# An antibody Fv against a DUF423 domain-containing protein

The binder covered a largely helical surface of a DUF423 domain-containing protein from Neoptera, where aromatic and aliphatic side chains lay beside a short basic stretch. Every structure and binding outcome described here was computed, and none came from measurement.

Target sequence: MSSGEVSGVGSFFNYVLFTNPITTSTTNALFSLTGISSITPKSETRIIQMAPDPLWKLAGNSGYLVKAAGASGALAVILGAYGAHTILPDKEKDEATKRAFQTANTYHSMHSLALLGAPLCRYPALTGGLMSLGIFMFCGTIYYAAVTGDNRLRKLTPVGGTCFILGWLSMVL

Starting Fv sequences: VH: QVQLQESGAEVMKPGASVKISCKATGYTIILYMTEWMKQRPGGGLEYIGEIFAQQGIIYYNEKFKGKATFTADTSSNTAYMQLSSLTSEDSAVYYCARDDFFGSYWGQGTTLTVSS VL: DIELTQSPATLSVTPGDSVSLSCRASQSVKKALHWYQQKSHEPPRLLIKYTDFLMSGIPSRFSGSGSGTDFTLSINSVETEDFGMYFCGQEKQVVITFGGGTKLEIK

Folding the sequences together gives this model.
Amino acid sequence: MSSGEVSGVGSFFNYVLFTNPITTSTTNALFSLTGISSITPKSETRIIQMAPDPLWKLAGNSGYLVKAAGASGALAVILGAYGAHTILPDKEKDEATKRAFQTANTYHSMHSLALLGAPLCRYPALTGGLMSLGIFMFCGTIYYAAVTGDNRLRKLTPVGGTCFILGWLSMVL
Amino acid sequence: QVQLQESGAEVMKPGASVKISCKATGYTIILYMTEWMKQRPGGGLEYIGEIFAQQGIIYYNEKFKGKATFTADTSSNTAYMQLSSLTSEDSAVYYCARDDFFGSYWGQGTTLTVSS
Amino acid sequence: DIELTQSPATLSVTPGDSVSLSCRASQSVKKALHWYQQKSHEPPRLLIKYTDFLMSGIPSRFSGSGSGTDFTLSINSVETEDFGMYFCGQEKQVVITFGGGTKLEIK
């Protein structure tokens, strides 16, 4: 069972969001509209060329969610390595604990990507907050139990799972 | 209105397997942990383990590894515990429960009798 | 595993008496100790969660106290409906463990 998802997505997201035919066609249409000065025939028209906004500017006031996604994703990779070198080889830990850690790490990576997408939503703060709460309460509680053996927080894991469900559903709004 | 309804009493022979069901009403099992307990006559309660059905996250008491197996069917809102290689030591009342921050709800118990 | 030792094993009282049931843990469970009541042919019922939090619908004559390794369930003025088995359970570790129980019976 792999310890987590691969999280190298920058070039892929740039293609999906910016270099696809829809955004390219919109840019070209804007350039076509700048030719309005033909009232005086053959007068020179200066077309203002517009480069597409970079991805990070399009996040707007939700740029903090991209930063959060980056930090969370990095932590997911680090905890995945920790799991592979410390949790999975530990013969004193049962298989259910090892599997739970792997699930938490997979979900941590997956929902870090969901945080990356939250700025695209109608309600970015709601989606980002729910995904972040899900990561802390689902993934964090499982990591905590696996590392410390202290299971006092395990009853929060289902609440975190509910937060994830609500976070995904909030993207539909 | 939260209820846990377990399957009926079972009489089984040594070496057989049995599957006990726990149907939840009033809530969905995907959002909560479902716990399983054993109580022998005259003995105290023993924790067998728990399942979080949403992701199949399972915790077993070491004493019951290989003996108990948890599954869940979210479409029927039912949790299951299978007990394998039955012996007279497995004769007991088995409870499913949801015991968390929001309340404590227990099934009515399933009496298992293992006799030759 | 954390072992819970309950005492006494049996407590015979007259309705109206006040009683205390003891639960001792083999190592500290801080406040993660719960009290259950079980009557014949019924599942256990949670009375008190986290040492002293009285659950909704449980009479105020029940109270809990303690910390660490020593815990007490107190019943002020026992009523006839209170007779039965009482268990403590700890939730500090994944493996939940229970005490052997105290039987509260009519004298």

Binder residues carry the prefix HC (heavy chain) or LC (light chain), and unprefixed residues belong to the target. Numbering is sequential along each chain, following no antibody scheme.

In the starting model, HC E35 formed a salt bridge with K155, HC E50 with R154, and LC E91 with both. HC F52 rested on F138, T157 and P158, while HC F101 lay against K155 and L156. A script made each candidate by editing the parent sequence, meaning the best design up to that point.

## The basic stretch and its flanks

The first candidate combined HC Y32F, HC E50R and HC Q55W, which seemed to hurt predicted binding greatly. No reliable complex emerged, and the edits were discarded. HC Y32 had only grazed P158, but HC E50 had paired with R154 and HC Q55 had hydrogen-bonded to Y107. Placing arginine opposite arginine was a plausible cause, as was the bulk of tryptophan.

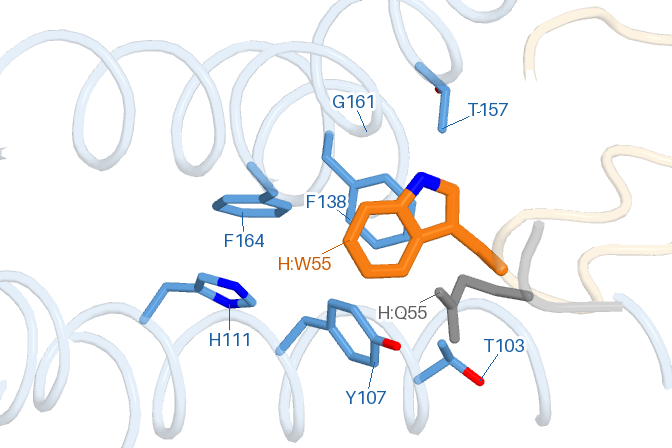
HC Q55W is overlaid on the parent's pose near T103, Y107 and F138, with the old side chain gray, the new one orange and target residues blue. Dashes in these pictures mark polar contacts in a single prediction; the text counts only contacts that most of the models share.

Relative to the parent sequence, LC K30S with LC E91D was predicted to bind about equally, and was not retained. Serine replaced a like-charge approach to R152 with a hydrogen bond, whereas the shorter aspartate lost the salt bridges to R154 and K155. The effects may have cancelled, or both may have been small.

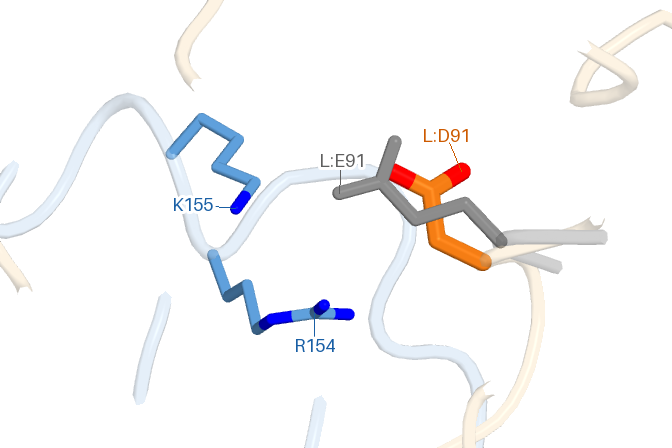
LC E91D is shown with target R154 and K155.

With HC L31H and LC I96F, binding was expected to be far poorer, and the parent sequence stood. The leucine had brushed P158, T162 and I165, and the isoleucine R154. The candidate could not be placed with confidence. Rigid rings may have fitted badly at these margins, although such light contacts did not explain so large a loss.

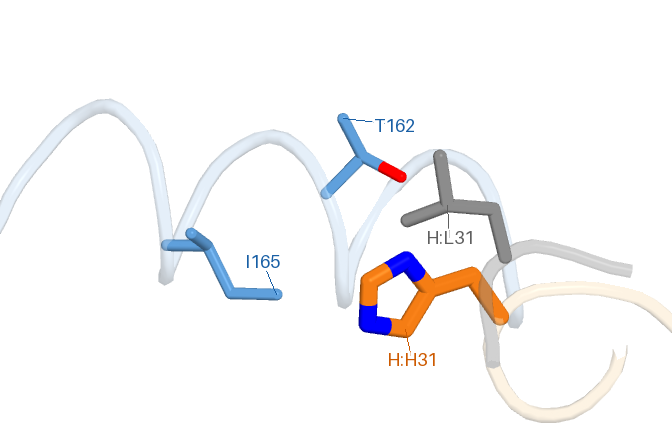
HC L31H is shown beside target T162 and I165.

The edits HC Y32L, LC E91Y and LC Q93F appeared to weaken modelled binding and were dropped. Of the original residues, only LC E91 had engaged the target closely, and tyrosine could not supply its charge to R154 and K155. Added aromatic bulk in CDR-L3 may also have interfered, but the pose was too uncertain to tell.

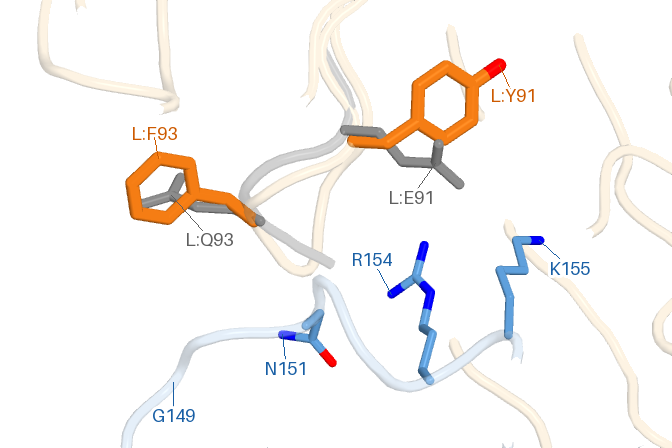
LC E91Y and LC Q93F appear with target G149, N151, R154 and K155.

Compared with the parent sequence, HC F52M with LC E91A gave similar predicted binding and was not adopted. Methionine, flexible and hydrophobic, preserved the contacts with F138, T157 and P158. Alanine gave up the salt bridges to R154 and K155, suggesting that the light chain's share of the charge pairing was dispensable.

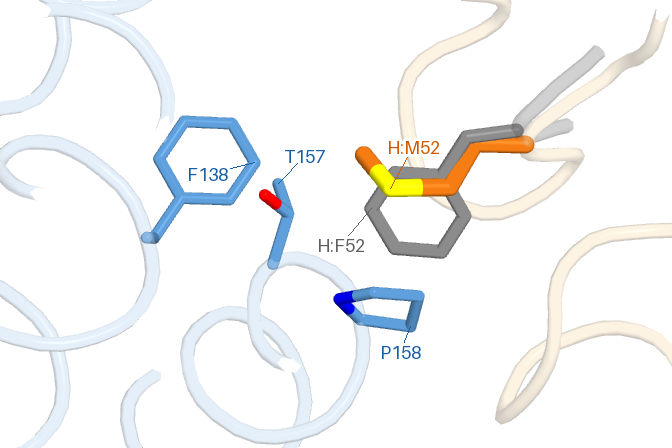
HC F52M is shown against target F138, T157 and P158.

## CDR-H2 and the surface around F138

When HC Q55A, HC I57Q and LC Q93E were made, binding was predicted to be far better, and this candidate became the parent sequence. Alanine kept the contact with F138 but relinquished T103 and Y107. The neighbouring HC Q54 took over the hydrogen bond to Y107 and also settled against F138. HC Q57 met I142, where isoleucine had met F138, while LC E93 remained without stable contact and HC K65 lost its salt bridge to D94. A smaller side chain may have let the loop seat better, although no edit was tested alone.

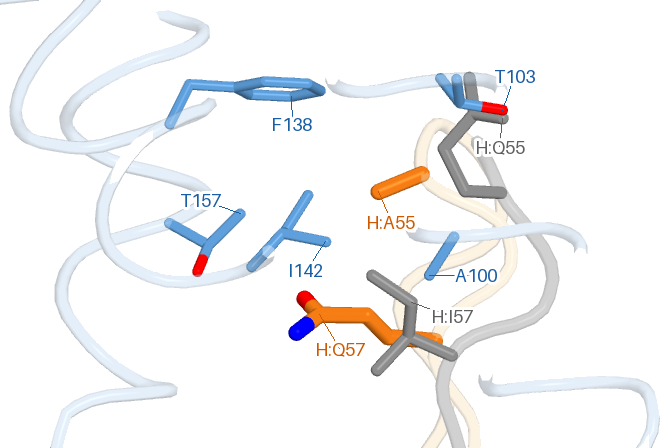
HC Q55A and HC I57Q appear near target T103, F138 and I142, with the old binder overlaid on the new pose.

Together, HC E50A, HC Y59P and LC E91D seemed to damage predicted binding severely, leaving no dependable pose, and were rejected. HC E50 had paired with R154, HC Y59 had skimmed N151, and LC E91 had paired with K155. Because LC E91D had been tolerated earlier, suspicion fell on the lost heavy-chain carboxylate or on proline's constraint of the backbone.

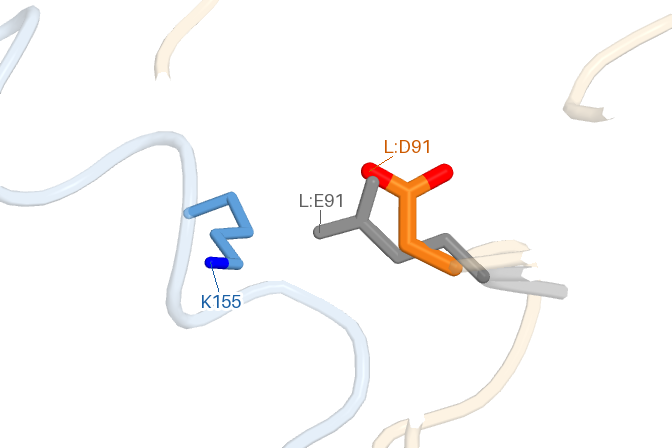
LC E91D is overlaid on the parent's pose beside target K155.

Against the parent sequence, the candidate carrying HC A55G, HC I58L and HC F101L was computed to bind worse and was set aside. The leucines maintained contact with A96 and V159, respectively. Glycine, however, barely reached F138, and the bond between HC Q54 and Y107 disappeared. The alanine methyl group may have helped to steady the loop.

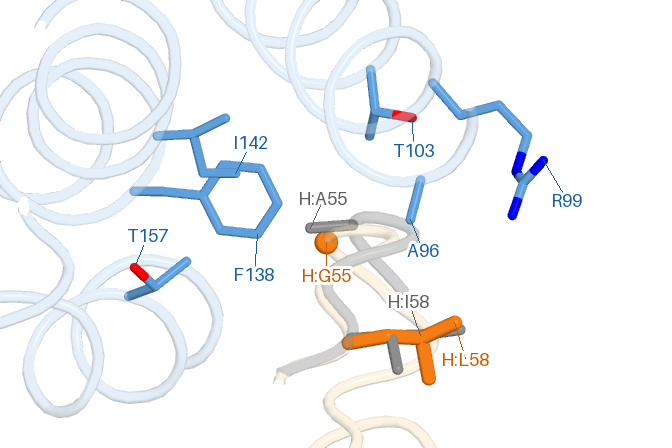
HC A55G and HC I58L are shown near target A96, T103, F138 and I142.

With HC Q57I, HC S104Q and LC E93Q, poorer binding was expected, so the parent sequence was kept. Isoleucine still lay against I142, and neither of the other positions held a stable contact. Elsewhere, LC V94 lost a backbone hydrogen bond to R154, while HC D99 gained a salt bridge to K155. Since two edits were reversions, HC Q55A may not have accounted for the whole earlier gain, although HC S104Q clouded that inference.

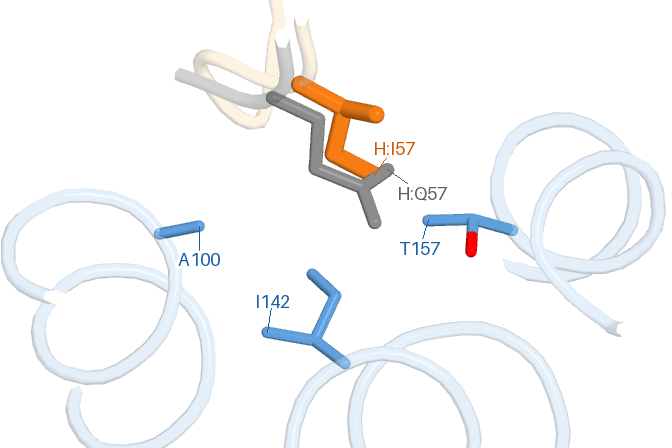
HC Q57I is shown with target A100, I142 and T157.

## The surface around R154 and P158

The combination of HC Y32F, HC M33F and LC K92Y seemed to help predicted binding and was carried forward. HC M33 had touched R154 and P158, and phenylalanine extended this coverage to K155. HC F32 and LC Y92 came lightly into contact with P158 and R152, respectively, while HC Y59 gained a hydrogen bond to N151 and leaned on R154. A broad ring plausibly suited the proline and the aliphatic stems of the basic residues, and removing lysine may have eased repulsion.

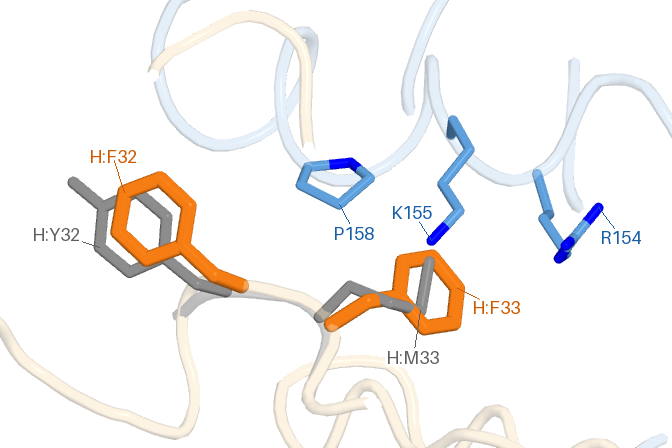
HC M33F and HC Y32F appear with target R154, K155 and P158.

Relative to this new parent sequence, HC F52I, HC Q54F and HC D99A gave much worse predicted binding and were discarded. No trustworthy pose was found. The edits removed the ring lying on F138, T157 and P158, the amide bonded to Y107, and an acid near K155. Any of these losses could have contributed.

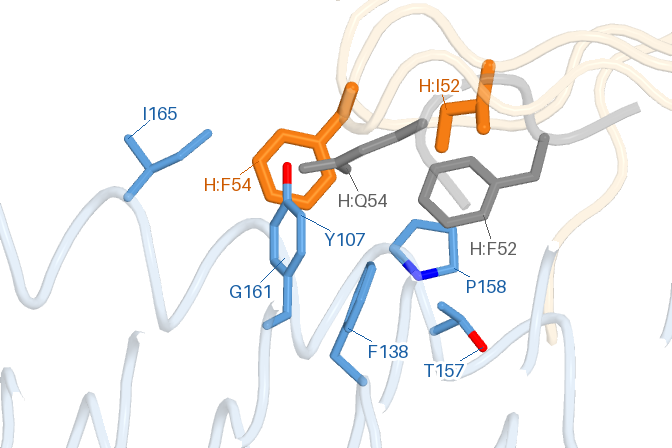
HC Q54F and HC F52I are shown near target Y107, F138, T157 and P158.

When HC F52D and LC V94L were introduced, binding was expected to be far poorer, and neither was kept. The binder's placement became uncertain. Aspartate would be costly to bury against F138 and P158, where phenylalanine had sat. LC V94 had fitted against N151, R152 and R154, and a longer leucine might have disturbed its backbone hydrogen bond to R154.

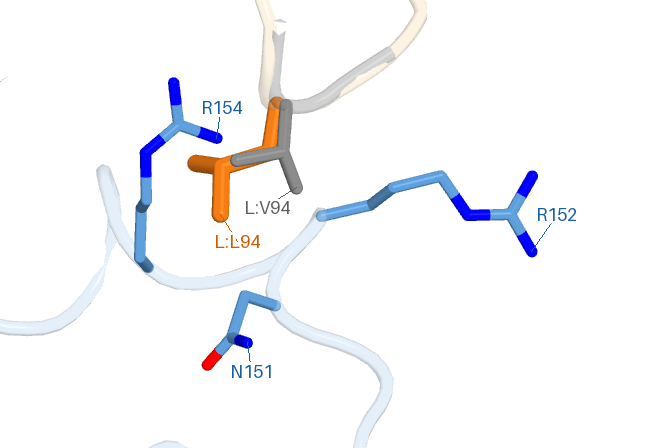
LC V94L is overlaid on the parent's pose beside target N151, R152 and R154.

The edits HC F33Q, HC Q57S and LC Y92K appeared to hurt modelled binding greatly and were rejected. Glutamine retained P158 and hydrogen-bonded to the R154 backbone, but no longer lay against R154 or K155. Serine scarcely reached I142, lysine lost the light touch on R152, and HC Y59 lost its bond to N151 and its packing on R154. The new polar bond apparently could not offset these losses.

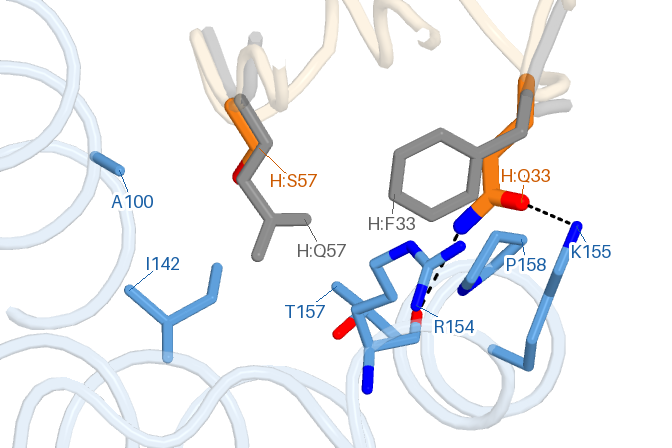
HC F33Q and HC Q57S appear with target I142, R154, K155 and P158.

## The rim and centre of the interface

Compared with the parent sequence, HC T28I with HC G103F was predicted to bind better, and this candidate replaced it. Neither position, in CDR-H1 and CDR-H3 respectively, touched the target consistently before or after editing. The contacts therefore did not explain the gain, and an effect on loop conformation remained conjecture.

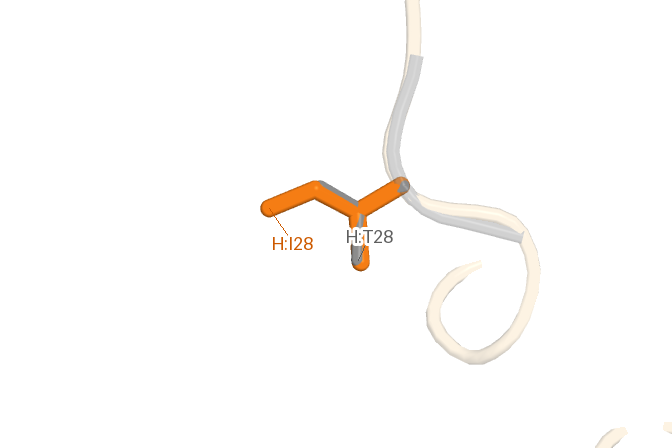
HC T28I is shown with no target residue close enough to be drawn.

With HC F101L and LC D52T, binding was expected to be comparable, and the parent sequence was unchanged. Phenylalanine had covered K155, L156 and V159, whereas leucine kept only K155. The light-chain position had no lasting contact in either form. The ring's wider reach thus seemed to add little.

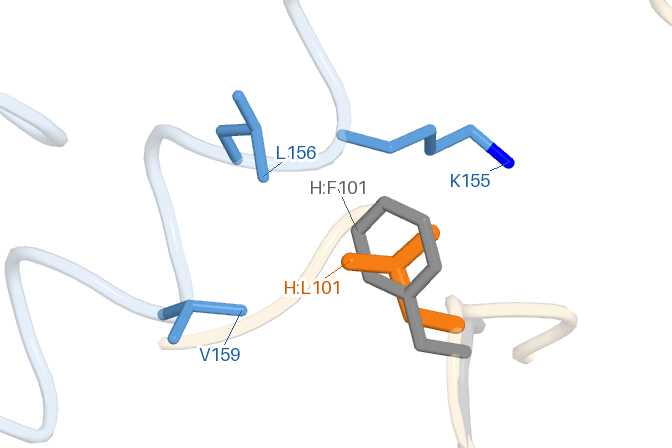
HC F101L is shown beside target K155, L156 and V159.

Combining HC E50Y, HC F52V and HC A55V seemed to harm predicted binding severely, and the candidate, which had no reliable pose, was dropped. Tyrosine removed the charge that by then paired with both R154 and K155. Valine may have been too short to replace the ring on F138, T157 and P158, yet too bulky to replace alanine beside F138.

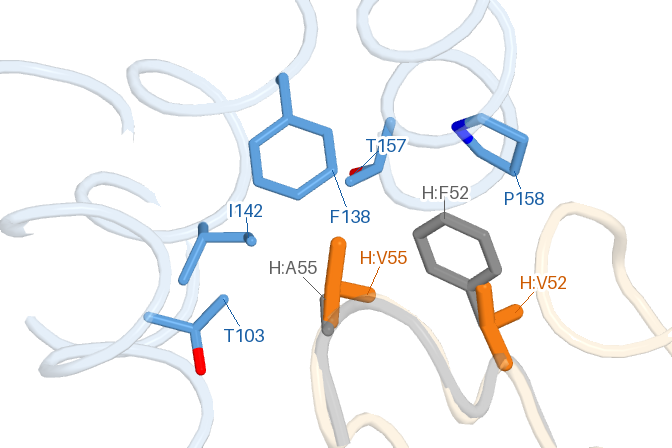
HC A55V and HC F52V are overlaid on the parent's pose near target T103, F138 and P158.

Relative to the parent sequence, HC G56S with LC Y92M was computed to bind worse and was not kept. Glycine had grazed A96, whereas serine rested on R99, and HC Q57 gained contact with T157. Methionine, however, lost the hydrogen bond that LC Y92 made to R152 in this parent. That loss, or the loss of glycine's backbone freedom, may have outweighed the added contacts.

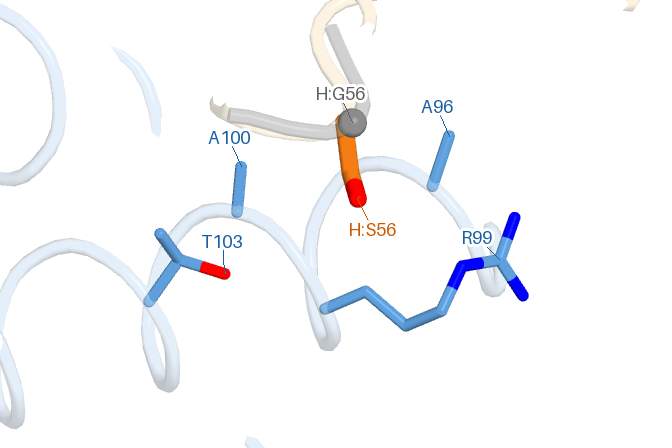
HC G56S is shown with target A96, R99, A100 and T103.

## The interface as a whole

The best design was the candidate that added HC T28I and HC G103F to the inherited HC Y32F, HC M33F, HC Q55A, HC I57Q, LC K92Y and LC Q93E. Its interface was modelled with confidence, and it was predicted to bind far better than the starting Fv.

Final Fv sequences: VH: QVQLQESGAEVMKPGASVKISCKATGYIIILFFTEWMKQRPGGGLEYIGEIFAQAGQIYYNEKFKGKATFTADTSSNTAYMQLSSLTSEDSAVYYCARDDFFFSYWGQGTTLTVSS VL: DIELTQSPATLSVTPGDSVSLSCRASQSVKKALHWYQQKSHEPPRLLIKYTDFLMSGIPSRFSGSGSGTDFTLSINSVETEDFGMYFCGQEYEVVITFGGGTKLEIK

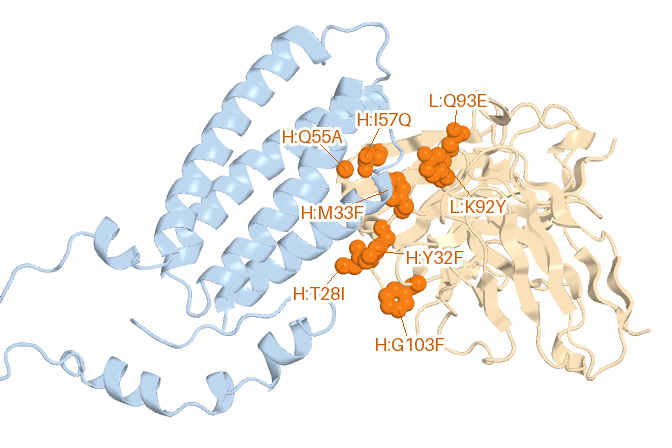
The whole final complex is shown with the target pale blue, the binder pale orange and side chains that differ from the start as orange spheres.

The predictions favoured a binder that met the basic stretch with both charge and nonpolar surface. The acids HC E35 and HC E50 paired with K155, the latter also with R154, while the aromatic HC F33 covered R154, K155 and P158. Tyrosines at HC 59 and LC 92 offered hydrogen bonds to N151 and R152, alongside a compact LC V94. Around F138, the preferred arrangement was a large hydrophobic residue at HC 52, a glutamine at HC 54 bonded to Y107, a small alanine at HC 55 and a glutamine at HC 57 reaching I142. Some latitude appeared for methionine at HC 52, leucine at HC 101 and smaller residues at LC 91.

The predictions disfavoured every candidate that replaced HC E50, put a charged or β-branched residue at HC 52, or placed glycine, valine or tryptophan at HC 55. New aromatic rings at LC 91, LC 93 and LC 96 also accompanied poorer predicted binding. Because the edits always came in groups, these preferences remained inferences about individual positions.